The target is a PTS EIIA type-2 domain-containing protein from Asticcacaulis.

Target sequence: MFLTDVLERNGVAGPVSANSKRHALQTVAELAERGLGIDSDIIFQGLLDREKLSSTGVGLGVAVPHATLKGLTRMHGVFVRLDTPIDFESIDDVPVDLIFALFAPEDAGSEHLRALAKVSRVLRQKPLRDALRKVDNADALYALLNQDHAQNTSAA

Starting nanobody, numbered sequentially along the chain: QVQLVESGGGLVQAGGSLRLSCAASGFTISNGEIWWYRQAPGKEREWVAAILPIYRYDWYADSVKGRFTISRDNAKNTVYLQMNSLKPEDTAVYYCNVDRDTTGNGDEDYWGQGTQVTVSA

Folding the sequences together gives this model.
Amino acid sequence: MFLTDVLERNGVAGPVSANSKRHALQTVAELAERGLGIDSDIIFQGLLDREKLSSTGVGLGVAVPHATLKGLTRMHGVFVRLDTPIDFESIDDVPVDLIFALFAPEDAGSEHLRALAKVSRVLRQKPLRDALRKVDNADALYALLNQDHAQNTSAA
Amino acid sequence: QVQLVESGGGLVQAGGSLRLSCAASGFTISNGEIWWYRQAPGKEREWVAAILPIYRYDWYADSVKGRFTISRDNAKNTVYLQMNSLKPEDTAVYYCNVDRDTTGNGDEDYWGQGTQVTVSA
Repeated sequence: MFLTDVLERNGVAGPVSANSKRHALQTVAELAERGLGIDSDIIFQGLLDREKLSSTGVGLGVAVPHATLKGLTRMHGVFVRLDTPIDFESIDDVPVDLIFALFAPEDAGSEHLRALAKVSRVLRQKPLRDALRKVDNADALYALLNQDHAQNTSAA
Repeated sequence: QVQLVESGGGLVQAGGSLRLSCAASGFTISNGEIWWYRQAPGKEREWVAAILPIYRYDWYADSVKGRFTISRDNAKNTVYLQMNSLKPEDTAVYYCNVDRDTTGNGDEDYWGQGTQVTVSA
């Protein structure tokens, strides 16, 4: 799976401002509503419920918030680059500025989890993180995420 | 070469418990994504539980949540599935799996031979 299998241009935003984990998750939910047509309050509650179990900050300034949503028929992702990193209670205690959220149907089962692993692996590539932090608009962010990040091409 | 060997299956009465083991060789489990699946006769293989270490959170299928616990012992390079409050519908061959590919398309690279669990009414 490439990131573009779940990510559309209207699901990419940045730089944006957020002052807390809660604020960032609300921003993610509002962005996701644009592509999904699901009430952002419902999306936000799903993200928050998952975050309460354990932080989705996976290190190196990256978070992968996620939830299953009723009424969803395929996986969808959104991406947010923050202008200033925020405390996300990440595994490595590094503040987060790169957020890739993933939403799945309730019956996605292991497919959802394998997508989470893939997103994490792609965003742990330092050249990509560095590039995502240098650009100043959402079109550039989307272009970087739309590149082929399969392990058999650029990261090998 | 990677090898996965499941053990610990058997016959148990409903309400009972079993602990399955998956011993790995040729692969270090501490850094890996480890999955348990099961397959009942005449049914498709279904996912049961997973460890995704980067999230510091263990994952379970809804049908086993609260009854099964996945864990690992890095010194023994072994993964466990503790199964409590077993029901006849848990009867299946249980497989462990190591996935090096994160594409999400179900291409699992290594599977064990499986261990039979039979839960009598």

All structures and binding effects described here are computed rather than measured.

Q: In the starting nanobody, the first reference, R56 in CDR2 rests against target I91, while D101 in CDR3 has no steady partner. Would R56L/D101Y tighten or loosen the grip on the target?

A: Loosen it, and by a large predicted margin. The mutant has no reliable modelled pose, so contacts cannot explain the loss or assign it to either mutation.

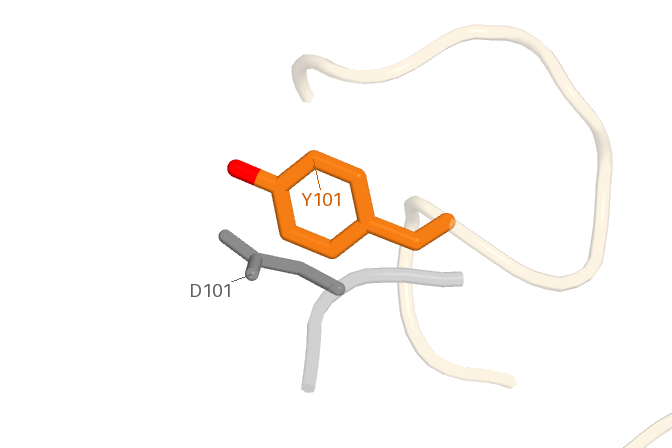
D101Y is overlaid on the earlier design's pose, with the old side chain gray and the new one orange; target residues, blue in other close-ups, are too distant to appear. The close-ups each come from a single predicted structure, whose polar contacts are dashed; only those that persist from model to model count as bonds in the text.

Q: W35 in CDR1 lies against target L113 and R114, D99 in CDR3 forms a salt bridge with that arginine, and G104 makes no lasting contact. Is the W35T/D99Y/G104E mutant a stronger binder?

A: No, it is predicted to be weaker, and its placement is uncertain. Losing the broad tryptophan ring may be costly, though W35T is not tested alone.

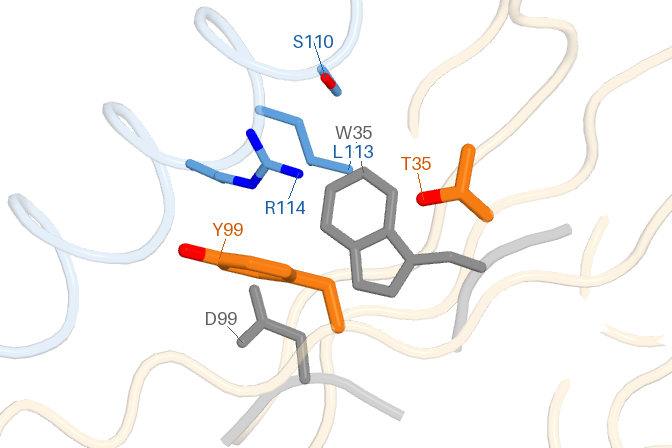
W35T and D99Y are shown with target S110, L113 and R114.

Q: Neither G104 nor N105 in CDR3 steadily touches the target. Should G104N/N105Y be considered a gain-of-binding mutant?

A: No, the predicted effect is neutral, and the reference stays. Neither new side chain finds a steady partner, which probably explains why the extra bulk adds nothing.

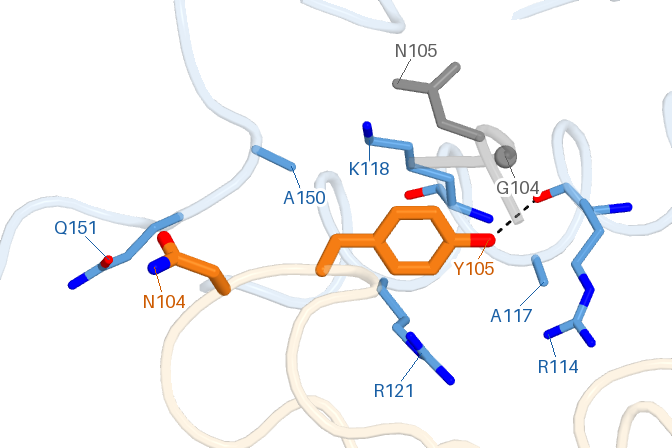
G104N/N105Y is shown near target R114, K118, R121 and Q151, with the old binder overlaid on the new pose.

Q: P53 in CDR2 grazes target I91, and the binder's D101 has no stable contact. True or false: relative to the reference, P53V/D101E would favor binding.

A: False; it is expected to disfavor binding. No dependable pose emerges. Proline may help hold CDR2 in shape, but there are no contacts to confirm this.

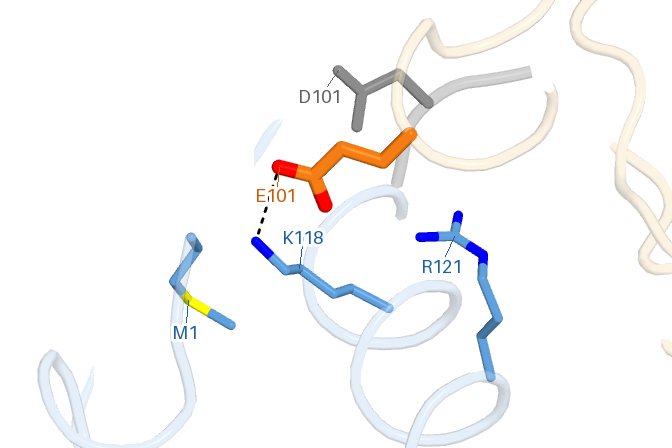
D101E is shown with target M1, K118 and R121.

Q: G106 in CDR3 has no regular contact with the target. Would G106Y tighten or loosen the grip?

A: Neither, according to the prediction. The tyrosine only brushes target T153, apparently too lightly to matter, and is not kept.

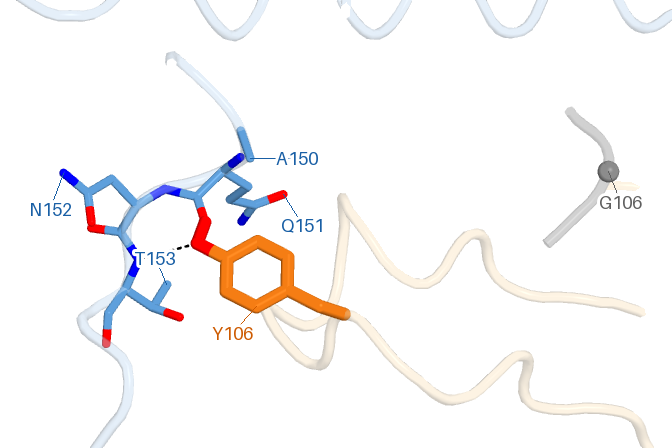
G106Y is shown beside target A150 through T153, with the old binder overlaid on the new pose.

Q: R100 in CDR3 just reaches target R121. Is the R100M mutant a stronger binder?

A: No, it is predicted to bind about as well, so R100 stays. Methionine makes the same marginal contact, suggesting that there is little repulsion between the arginines to relieve.

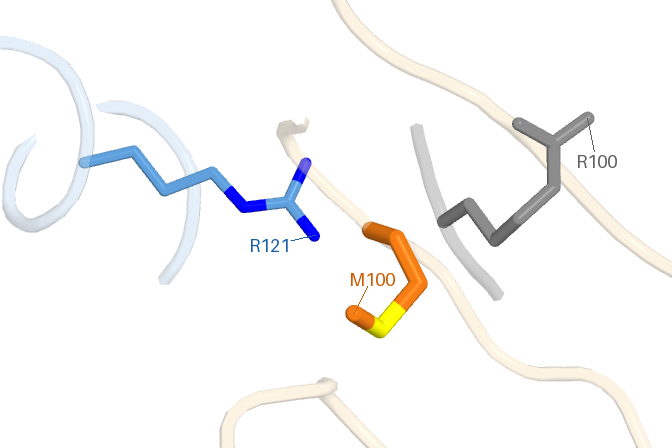
R100M is shown with target R121.

Q: E33 in CDR1 sits against target A117 and forms a salt bridge with R121 on the same target helix. Should E33H be considered a gain-of-binding mutant?

A: Yes, it gains predicted binding and becomes the reference. H33 keeps the contact with target A117 but gives up the salt bridge. In this design the binder's D101 pairs with target R121, so an acid at 33 may be unnecessary, and a largely neutral ring may be easier to bury beside alanine.

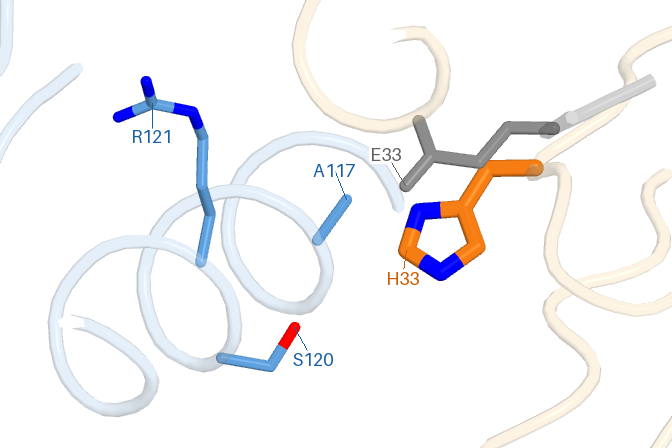
E33H is shown with target A117, S120 and R121.

Q: I54 in CDR2 touches target V58, while the binder's D101 lies against target R121 in a salt bridge. True or false: relative to the reference, I54L/D101E would favor binding.

A: True, as modelled, and both mutations carry forward. L54 reaches target R124 as well as V58, and the binder's Y55 gains contact with target S120. E101 stays against target R121 without the salt bridge. Leucine's different branching may improve the fit, although neither mutation is isolated.

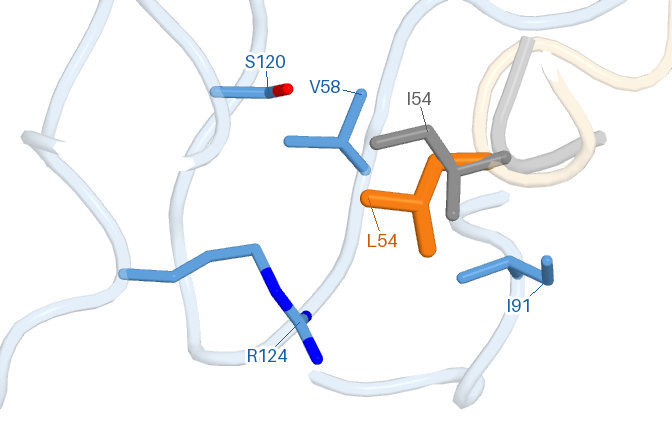
I54L is shown with target V58, I91, S120 and R124.

Q: In CDR2, R56 hydrogen-bonds through its backbone to target S54, bonds to the backbone of target E89, and touches target I91. Its neighbor Y57 rests on target R50 and L53. Would R56T/Y57F tighten or loosen the grip?

A: Loosen it greatly, the prediction says. T56 only grazes target S54, F57 retains just target L53, and the binder's Y55 loses its backbone hydrogen bond to target S54. Threonine probably cannot match arginine's reach, though the hydroxyl missing at 57 may also matter.

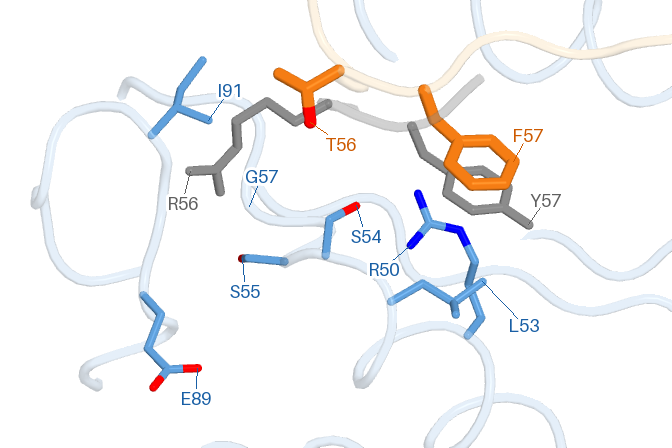
R56T/Y57F is shown with target R50, L53, S54, E89 and I91.

Q: Y55 in CDR2 nestles among target V58, V64, H66, L116 and S120. Its backbone hydrogen-bonds to target S54, and its hydroxyl to the backbone of target L116. The binder's Y57 contacts target R50 and L53. Is the Y55A/Y57K mutant a stronger binder?

A: No, it is predicted to be far weaker, with no trustworthy pose. Alanine would plausibly leave the tyrosine's pocket empty, and lysine would bring positive charge near target R50, but these effects cannot be separated.

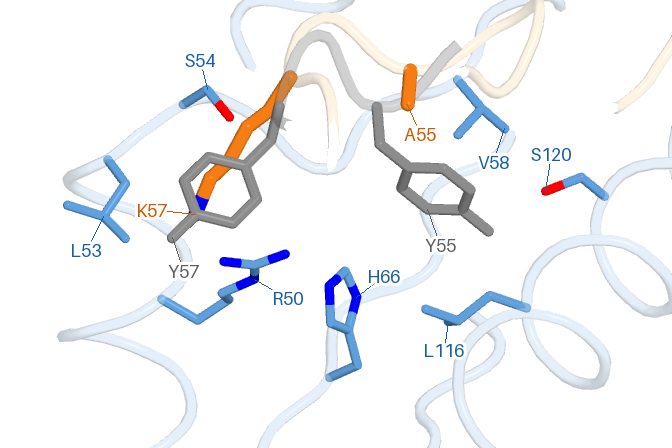
Y55A/Y57K is shown with target R50, L53, V58, H66 and L116.

Q: In CDR3, D99 forms a salt bridge with target R114, and G106 has no steady partner. Should D99L/G106S be considered a gain-of-binding mutant?

A: Yes, it gains computed binding and is the new reference. L99 only skims target R114 and A117, and S106 finds no lasting contact, so the contacts do not explain the gain. One possibility is that stripping water from the aspartate costs more than its salt bridge repays.

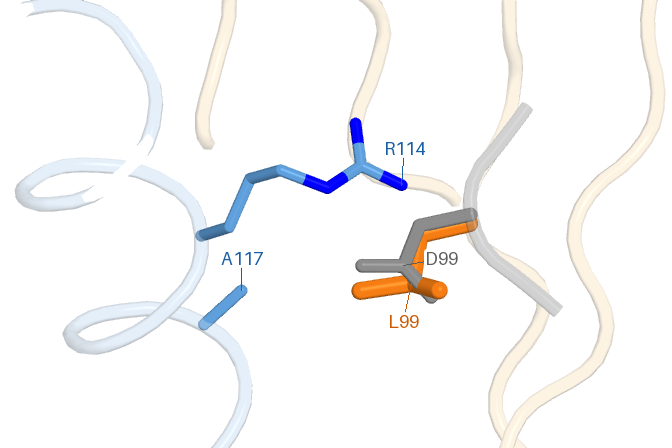
D99L is shown with target R114 and A117.

Q: Y57 in CDR2 now rests on target L53 alone. In CDR3, D107 and D109 form salt bridges with target R121 and R114, respectively. True or false: relative to the reference, Y57H/D107A/D109E would favor binding.

A: True, by prediction, and all three mutations join the reference. H57 contacts target R50 and L53, A107 lies against target R121, and E109 keeps the bridge to target R114. The binder's N105 also gains contact with target Q125. Better packing in both loops may outweigh the lost charge pair, but no single mutation can take the credit.

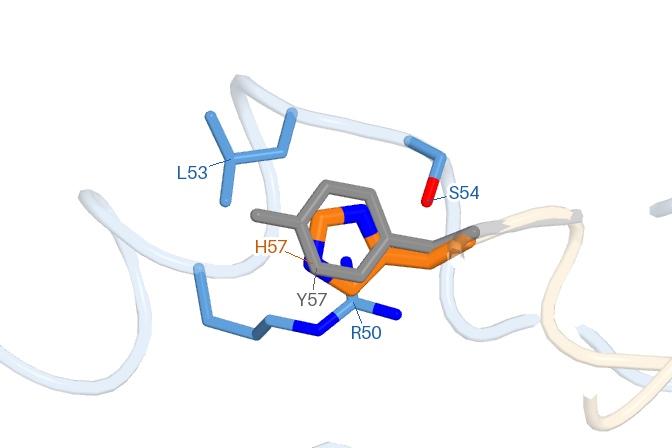
Y57H is shown with target R50, L53 and S54.

Q: The binder's Y55 fills its pocket and bonds to the backbone of target L116, while N105 in CDR3 touches target Q125 and A150. Would Y55F/N105T tighten or loosen the grip?

A: Loosen it, as computed. F55 stays in the pocket and adds target T56, but loses the bond to target L116 and the contact with target S120. T105 merely brushes target Q125 and Q151, and the binder's L52 parts from target A117. Either mutation could contribute.

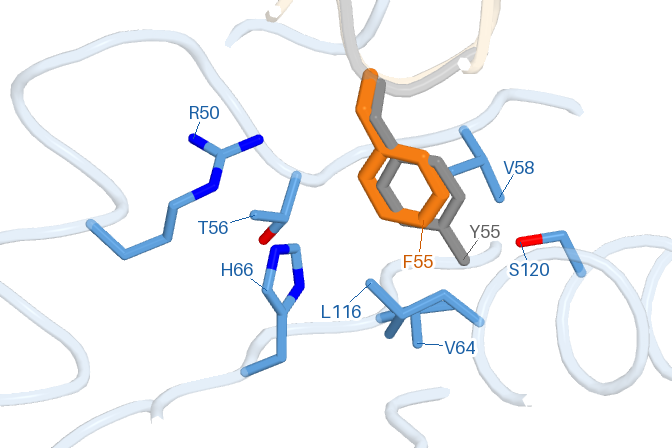
Y55F is shown with target T56, V58, V64, H66, L116 and S120.

Q: In CDR3, N105 sits against target Q125 and A150, and S106 lightly touches target R121 and Q151. Is the N105M/S106G mutant a stronger binder?

A: No, it is expected to be weaker. M105 keeps target Q125 but not A150, and G106 grazes target R121 and T153. The binder's G104 gains a backbone hydrogen bond to target Q125, which perhaps fails to offset the lost packing and a more flexible loop.

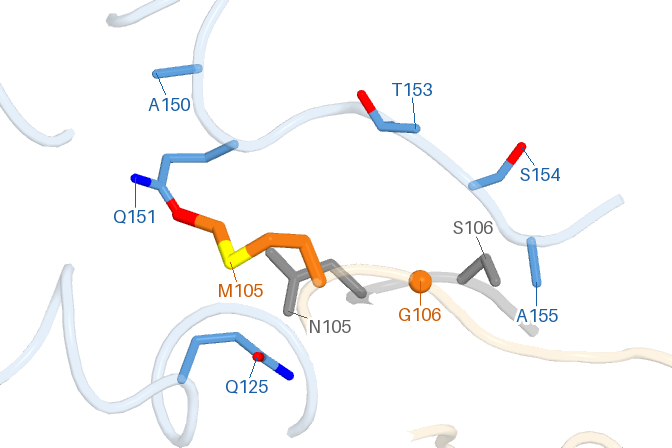
N105M/S106G is shown with target Q125, A150, Q151 and T153.

Q: The binder's Y55 hydrogen-bonds to target S54 and L116 from its pocket, whereas G104 in CDR3 has no steady contact. Should Y55F/G104P be considered a gain-of-binding mutant?

A: No, it suffers a large predicted loss. P104 makes backbone hydrogen bonds with target K118 and R121 and touches target V122 and Q125. However, F55 loses its hydrogen bonds and contacts only target T56, V58 and H66. The binder's R56 loses its bonds to target S54 and E89, and its L52 leaves target A117. The new CDR3 contacts may come at the expense of seating CDR2.

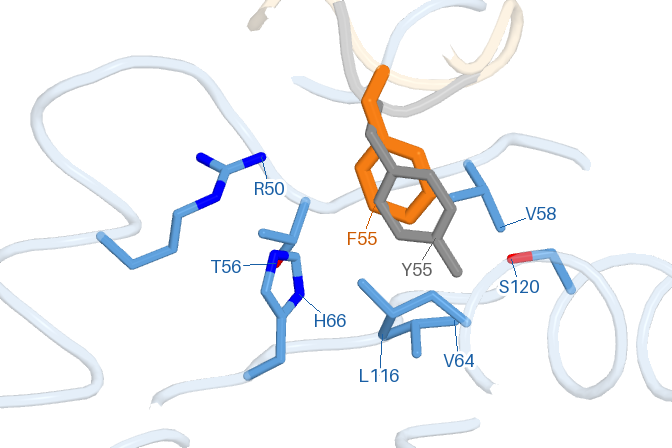
Y55F is shown among target R50, T56, V58, H66 and L116.

Q: The binder's Y55 holds its ring among target V58, V64, H66, L116 and S120, with its hydroxyl bonded to the target L116 backbone. True or false: relative to the reference, Y55F alone would favor binding.

A: False; it is predicted to disfavor binding. F55 keeps most ring contacts and its backbone bond to target S54, and adds target T56. The bond to target L116 and the contact with target S120 disappear, as does the backbone bond from the binder's R56 to target S54. Since only the hydroxyl is removed, that group probably both anchors the ring and helps position the loop.

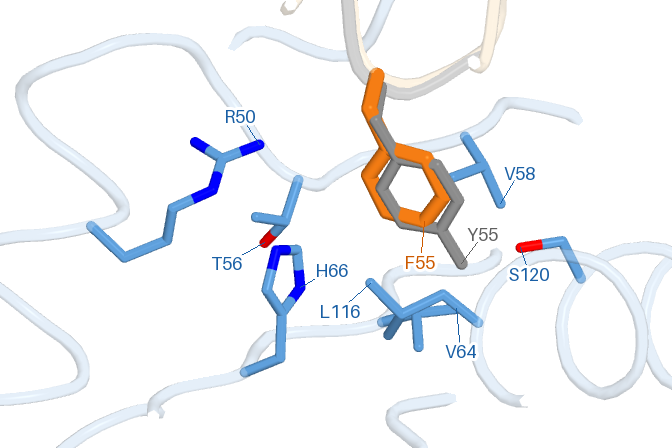
Y55F is shown beside target V58, V64, H66, L116 and S120.

Q: The reference retains Y55, bonded to target L116, while T103 and G104 in CDR3 lack steady partners. Would Y55F/T103D/G104P tighten or loosen the grip?

A: Loosen it, in the prediction. D103 grazes target R121, P104 makes backbone hydrogen bonds with target R121 and Q125, and the binder's E101 gains a salt bridge to target R121. Yet F55 again lacks the bond to target L116, and the binder's L52, R56 and N105 lose their links to target A117, S54 and Q125, respectively. The added polar contacts seem unable to make up for these losses.

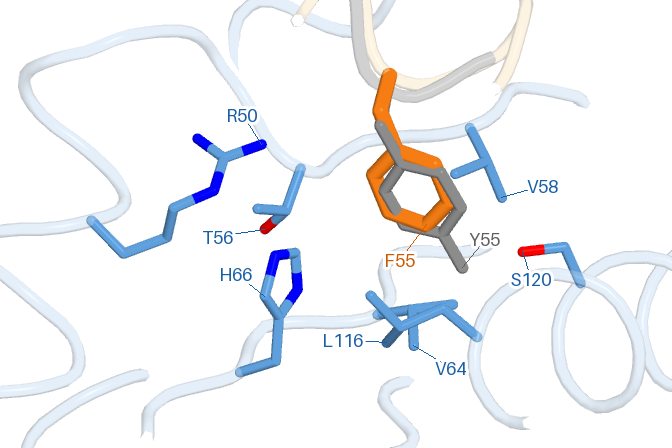
Y55F is shown with target T56, V58, H66, L116 and S120.

The best design overall is E33H/I54L/Y57H/D99L/D101E/G106S/D107A/D109E. It is predicted to bind far better than the starting nanobody, and its interface is modelled with confidence.

Final sequence: QVQLVESGGGLVQAGGSLRLSCAASGFTISNGHIWWYRQAPGKEREWVAAILPLYRHDWYADSVKGRFTISRDNAKNTVYLQMNSLKPEDTAVYYCNVLRETTGNSAEEYWGQGTQVTVSA

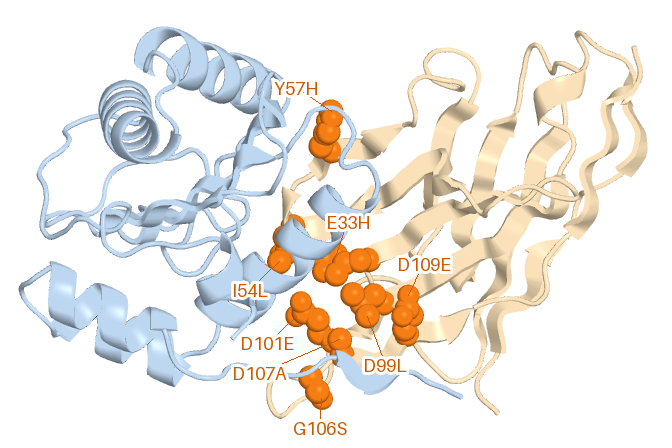
The final complex shows the target in pale blue and the binder in pale orange, with side chains that differ from the start as orange spheres.

The predictions favor a binder anchored through CDR2. The clearest preference is tyrosine at 55, with its ring against target V58, V64 and H66 and its hydroxyl bonded to the target L116 backbone. Evidence from combined mutations also supports leucine at 54 against target V58 and R124, arginine at 56 reaching target E89 and I91, and histidine at 57 against target R50 and L53.

Along the target helix bearing L113, R114, A117 and R121, the favored design combines packing with selective use of charge. The binder's W35, W47, L52 and W59 cover target L113, and histidine at 33 is preferred to glutamate beside target A117. The binder's Y37, N97 and E109 supply polar partners for target R114, while its E101 and A107 lie against target R121 and its N105 against target Q125 and A150. Acids at 99 and 107 appear dispensable despite the nearby arginines.

The predictions argue against removing the hydroxyl or ring of the binder's Y55 and, less directly, against replacing its W35, P53 or R56, or N105 once that residue meets the target. They also disfavor gaining CDR3 contacts while giving up the hydrogen bonds of CDR2.